# Fitting a minibinder to the Pescadillo BRCT domain

A phenylalanine sits on a helix in the BRCT domain of the Pescadillo homolog from Saccharomyces cerevisiae, with greasy side chains and acidic ones for neighbours. This patch is the target for an 82-residue minibinder.

Target sequence: PVASLFSAFVFYVSREVPIDILEFLILSCGGNVISEAAMDQIENKKDIDMSKVTHQIVDRPVLKNKVAGRTYIQPQWIFDCINKGELVPANKYLP

Starting binder: MSEEEERLRRYWMRIYIVVLRRDDGEWPVMGYHYRLILAPSEEEAVRLVRRRAERLAEELRRIFKDIEVEIEFEVRPIPPPQ

Here is the predicted structure of the unmutated complex.
């Protein structure tokens, strides 16, 4: 079911990707979102548990500071999963 | 001191976008955002929210084929402290 498609995932969305549409889609499909913009506007001192992040949405290859265990993936993966109604293999969407 | 600066108010916006797929694979109705916005009046806040909702609908139609998109939104002022 599309409403819970991403329920197991926590996405980190950086400023370089279109956050409004991605946040809307992820939340509509049961996912969790952490955004750089939201973090900036609140308690700097953070308790945000970044270890829960399963996916980081990026448009370009990540060359430095990669986090082990985190999947780096392009926004198109989100769109295609929703369009198909199921999780698609991630290998075509790696930056 | 500008009166325009003093007249900005805080509003919550909530955008409901109903997305229906033509081939009976409907999505849940509840794409929504909760955003704090600043506007000099409720009328201006409504204009800002409407434009943002329209932009989201345009993006949805661009990304997904064969869908219907309906937009609903609401704007509520945040009361000042008493």
């Amino acid at each position: 079911p599309v409403a819970s498609l991403f329920s197991a995932f926590v996405f980190y969305v950086s400023r370089e990707v279109p956050i409004d549409i991605l946040e809307f889609l992820i939340l509509s499909c049961g996912g969790n979102v952490i955004s750089e913009a939201a973090m900036d506007q609140i308690e700097n001192k953070k308790d945000i548990d970044m270890s829960k992040v399963t996916h980081q949405i990026v448009d370009r290859p990540v060359l430095k500071n990669k986090v082990a265990g985190r999947t780096y993936i392009q926004p198109q993966w989100i769109f295609d999963c929703i369009n198909k109604g199921e999780l698609v293999p991630a290998n075509k969407y790696l930056p | 001191m500008s009166e325009e600066e003093e007249r900005l108010r805080r509003y919550w916006m909530r955008i409901y976008i109903v997305v229906l797929r033509r081939d009976d694979g409907e999505w849940p109705v509840m794409g929504y955002h909760y955003r704090l916005i600043l506007a000099p009046s409720e009328e201006e806040a409504v204009r800002l929210v409407r434009r943002r909702a329209e932009r989201l609908a345009e993006e949805l139609r661009r990304i997904f084929k064969d869908i219907e998109v309906e937009i609903e939104f609401e704007v509520r002022p945040i009361p000042p402290p008493q």

Nothing here is measured in a lab: structures and outcomes are all computed predictions. Each design is made from the current lead, the best so far, and compared with it.

## The strands over target Phe24

Binder Val29, on the second strand, has no steady contact with the target. Is V29I likely to make the binder stickier? No, it is predicted to be less sticky, so the starting binder remains the current lead. Ile29 does reach target Phe24, Leu25 and Ser28, so the contacts alone don't explain the drop. Perhaps the extra bulk fits poorly in these surroundings.

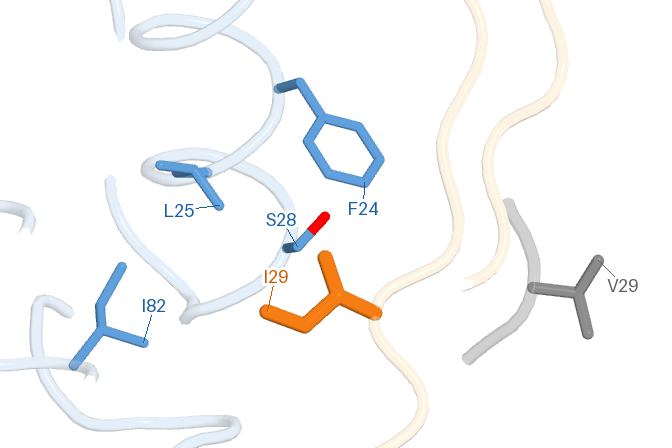
V29I near target Phe24, Leu25 and Ser28, with the old binder overlaid on the new pose, the old side chain gray, the new one orange and target residues blue. Dashes in these pictures mark polar contacts in a single prediction; some don't hold up in repeat predictions, and the text doesn't count them.

On the same strand, Met30 grazes target Ser28, and binder His33 rests on target Asp20 and Phe24. If the binder carried M30K and H33I, would binding get stronger? Yes, the prediction is stronger, and this becomes the current lead. Lys30 makes a backbone hydrogen bond to target Ser28, Ile33 keeps histidine's partners, and binder Val29 now meets target Phe24. A nonpolar isoleucine may suit that ring better, but neither mutation is tested alone.

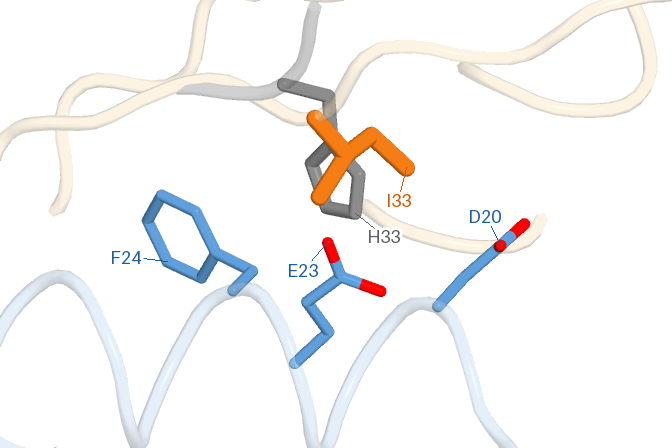
H33I beside target Asp20, Glu23 and Phe24.

Binder Ile17, on the first strand, touches target Phe24, binder Val29 lies against target Phe24 and Ser28, and the binder's loop residue Asp23 has no steady partner. Do I17A, D23E and V29I together strengthen, weaken or preserve binding? They strengthen it, by this estimate, and all three carry forward.

Ala17 still touches target Phe24, Glu23 stays free, and Ile29 meets target Val2 and Phe24. Binder Leu36 gains a backbone hydrogen bond to target Gln41. Shrinking residue 17 may make room for the isoleucine that fared badly before, though the other mutations, including those at 30 and 33, could also matter.

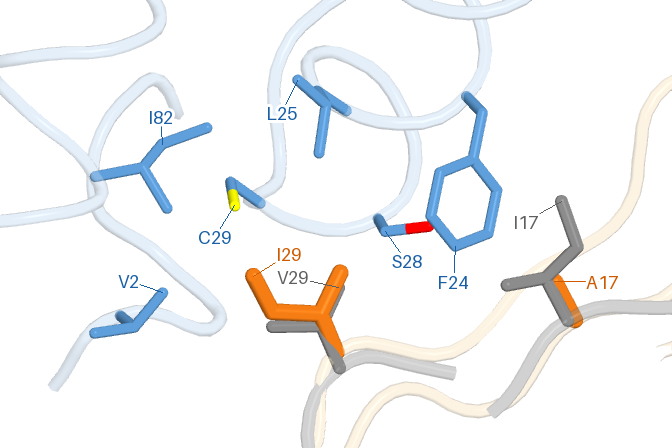
V29I and I17A among target Val2, Phe24, Leu25 and Ser28.

## Outlying positions and the helix

Binder Glu6 sits in a loop without lasting target contact. Does binding survive E6R intact? Yes, it is predicted to be about the same, and the current lead stays. Arg6 finds no partner either, which may be why reversing the charge matters little. Elsewhere, binder Glu26 picks up target Pro1 and Val2, while the bond to target Gln41 disappears.

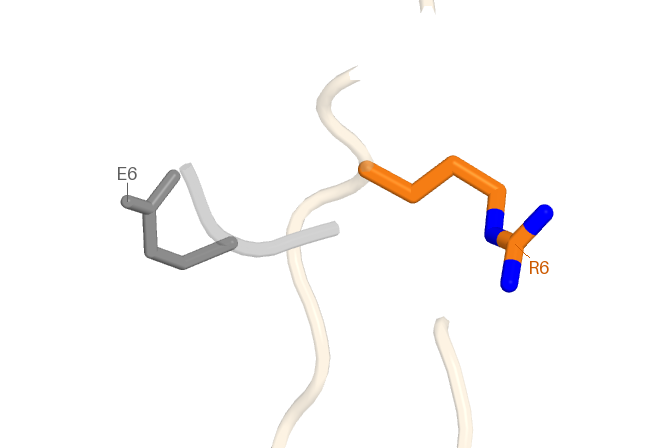
E6R, with the old binder overlaid on the new pose and no target residue near enough to draw.

Binder Val18, on the first strand, has no regular target contact, whereas Ile63 on the binder's helix leans on target Ile21 and Phe79. Is binding preserved, improved or reduced following V18K and I63A? Preserved, as modelled, and neither is kept. Lys18 stays off the target, and Ala63 still reaches target Phe79, suggesting that a large side chain is optional there.

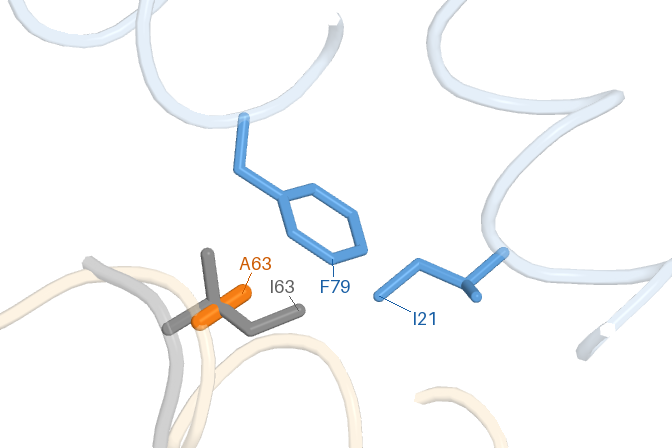
I63A next to target Ile21 and Phe79.

## Along the second strand

Binder Tyr34 has no steady hold on the target. Is complex formation favoured or disfavoured by Y34E? Slightly favoured in the prediction, making this the current lead. Glu34 only brushes target Glu23, a like charge, which hardly explains a gain. The effect may be indirect, since binder Glu59 now settles against target Ile21.

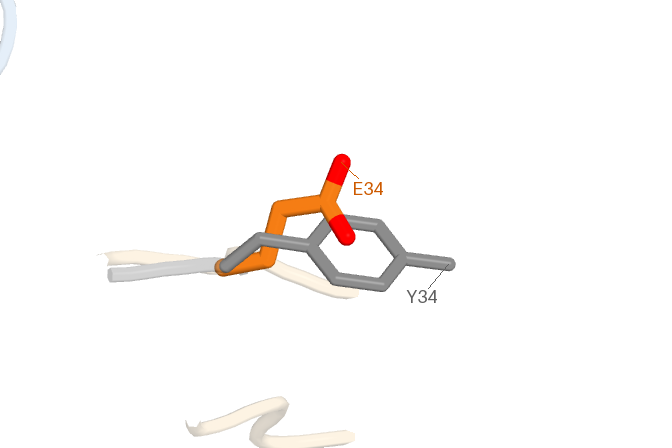
Y34E, with no target residue close enough to show.

Binder Gly31 skims target Phe24 and Ser28, and binder Leu36 has its backbone bond to target Gln41. Are G31Q and L36H likely to make the binder stickier? No, it is expected to be slightly less sticky, so both are dropped.

Gln31 lies against target Phe24, Leu27 and Ser28 and hydrogen-bonds to that leucine's backbone. His36 keeps the backbone bond and presses on target Gln41 and Ile42. However, binder Arg21 loses a hydrogen bond to target Asn83, and binder Trp27 and Ile29 let go of target Ile82 and Val2, respectively. The new contacts may come at the expense of better ones.

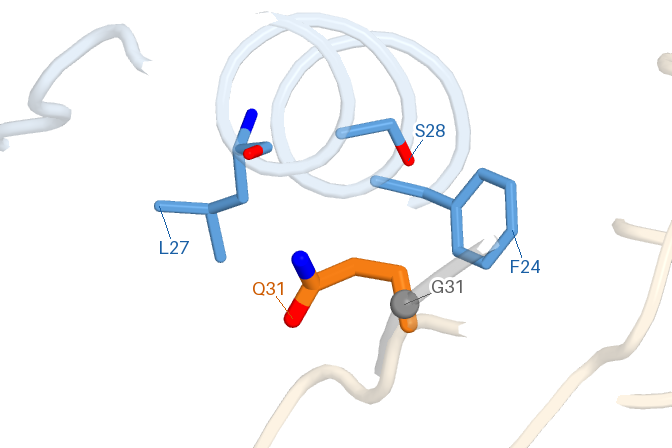
G31Q against target Phe24, Leu27 and Ser28.

Binder Ile33 nestles against target Asp20, Glu23 and Phe24. If the binder carried I33Y, would binding get stronger? No, it is predicted to weaken slightly, and isoleucine stays. Tyr33 keeps those partners and hydrogen-bonds to target Asp20. But binder Arg35 loses its salt bridge to that aspartate, binder Val19 leaves target Phe24, and the backbone bond to target Ser28 goes. The larger ring may nudge the strands out of position.

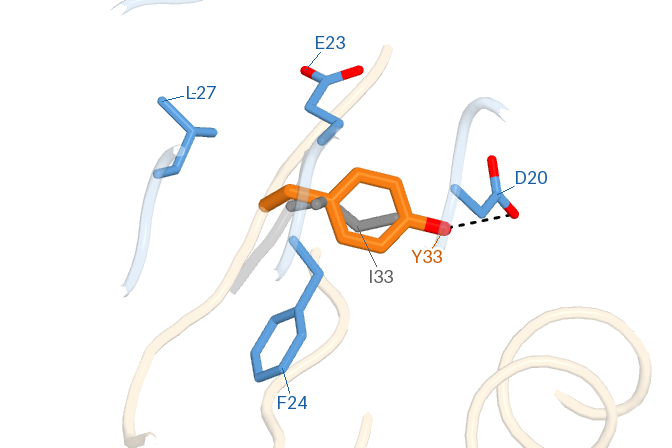
I33Y beside target Asp20, Glu23, Phe24 and Leu27.

Binder Ile29 contacts target Val2, Phe24 and Leu25, while binder Arg35 forms salt bridges with target Asp20 and Glu23. Do I29L and R35A strengthen, weaken or preserve binding? They preserve it, by this estimate, leaving the current lead in place. Leu29 touches target Val2 and Ile82, Ala35 has no steady partner, and the backbone bond to target Ser28 is lost. Either the salt bridges add little or leucine makes up for them.

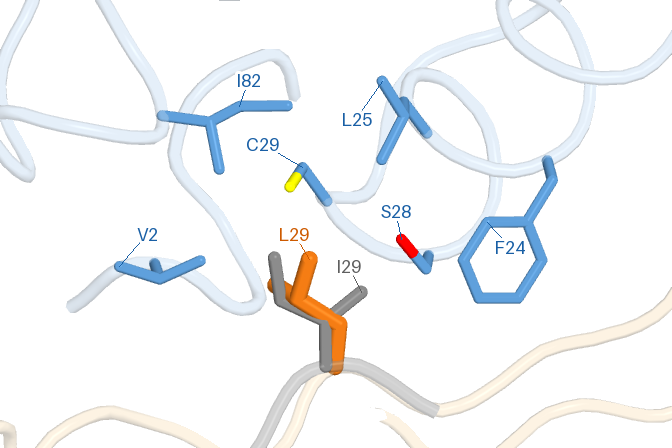
I29L among target Val2, Phe24, Leu25 and Ile82.

## The target's acidic patch and Phe79

Binder Arg35 pairs with target Asp20 and Glu23, and binder Ile63 spans target Ile21 and Phe79. Does binding survive R35A and I63A intact? Yes, computed binding holds, and the current lead is unchanged. Ala35 again sits free, while Ala63 retains target Phe79. With no Leu29 to compensate, the binder's arginine looks dispensable, perhaps because water competes well for these charges.

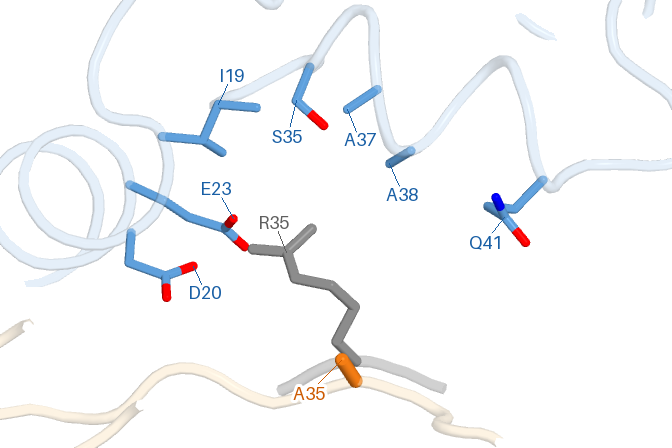
R35A near target Asp20, Glu23 and Ala38.

Is binding preserved, improved or reduced following R35N alone, which swaps that salt-bridging arginine for a short, neutral amide? Preserved in the prediction, and the mutation is not adopted. Asn35 merely grazes target Ala38, and binder Trp27 slips off target Ile82. This is more direct evidence that these salt bridges contribute little.

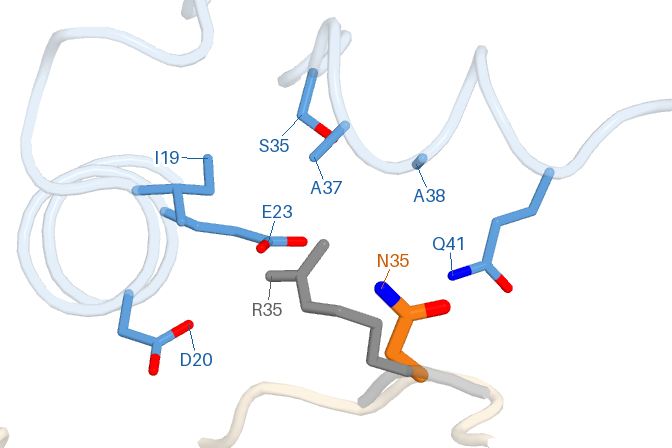
R35N near target Asp20, Glu23 and Ala38.

The binder's loop residue Glu26 touches target Val2 and hydrogen-bonds to its backbone, while binder Ile63 rests on target Ile21 and Phe79. Is complex formation favoured or disfavoured by E26D and I63F? Neither, as modelled, so the current lead stands. The shorter Asp26 scarcely reaches target Val2. Phe63 meets target Phe79 and makes a backbone hydrogen bond to target Asn83. Both positions may be tolerant, or a loss and a gain may cancel.

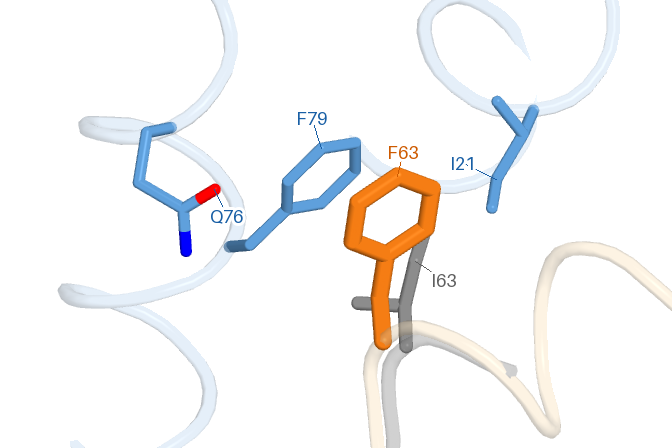
I63F beside target Ile21, Gln76 and Phe79.

Arg52, on the binder's helix, lies against target Asp20 and forms a salt bridge with it. Is R52H likely to make the binder stickier? No, it is predicted to be slightly less sticky, and arginine is retained. His52 hydrogen-bonds to the same aspartate, but a shorter, mostly neutral side chain is probably a poorer match for its charge.

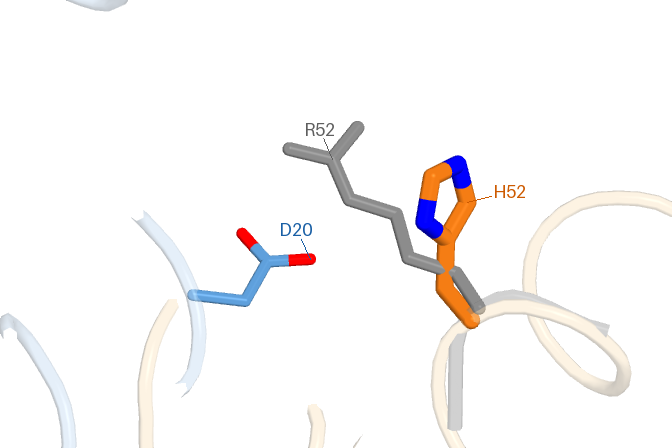
R52H next to target Asp20.

Back on the second strand, binder Arg35 bridges target Asp20 and Glu23. If the binder carried R35Y, would binding get stronger? No, it is expected to stay about the same, and the current lead remains. Tyr35 hydrogen-bonds to target Glu23, while binder Glu59 loses touch with target Ile21. Position 35 seems to accept small, polar and aromatic side chains alike.

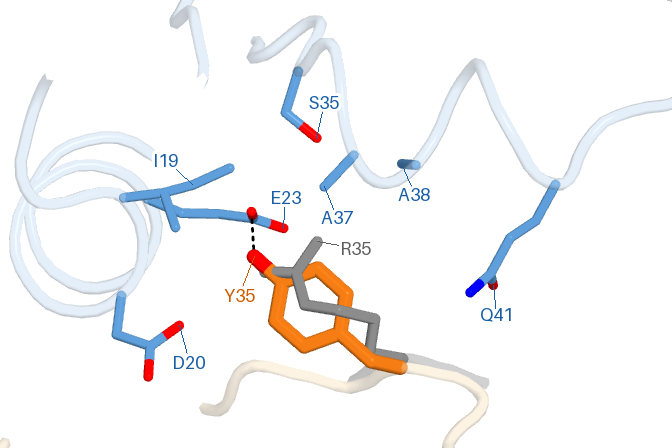
R35Y near target Asp20, Glu23 and Ala38.

## The whole interface

The best design carries I17A, D23E, V29I, M30K, H33I and Y34E. Its predicted binding is far better than the starting binder's, and its interface is modelled with confidence.

Final binder: MSEEEERLRRYWMRIYAVVLRREDGEWPIKGYIERLILAPSEEEAVRLVRRRAERLAEELRRIFKDIEVEIEFEVRPIPPPQ

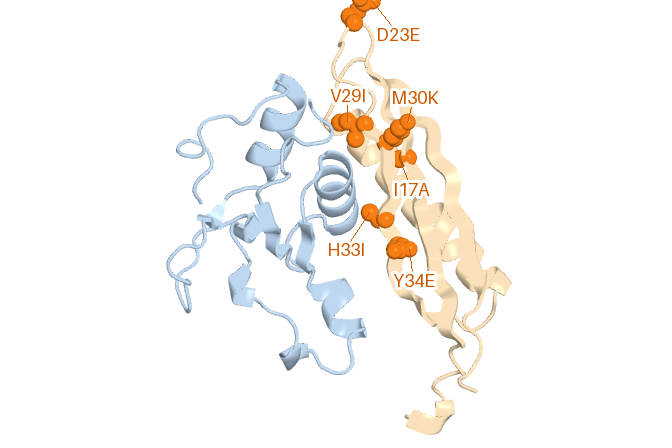
The final complex, with the target pale blue, the binder pale orange and side chains that differ from the start as orange spheres.

The predictions favour a snug nonpolar cover for target Phe24, supplied by binder Ala17, Val19, Ile29, Ile33 and Leu60. Size appears to matter: isoleucine at 29 is disfavoured in the starting binder but belongs to an improved combination with alanine at 17. Binder Phe64 extends the cover toward target Phe79 and Ile82, and binder Arg21 bonds to target Asn83, though neither is varied.

Around that core, the favoured design has backbone hydrogen bonds to target Ser28 and Gln41. The predictions slightly prefer arginine to histidine at binder position 52, facing target Asp20, and glutamate to tyrosine at binder position 34. The binder's positions 35 and 63 tolerate varied side chains. What the predictions mildly discourage is tyrosine at 33, or glutamine at 31 paired with histidine at 36, mutations that add local contacts while others are lost across the interface.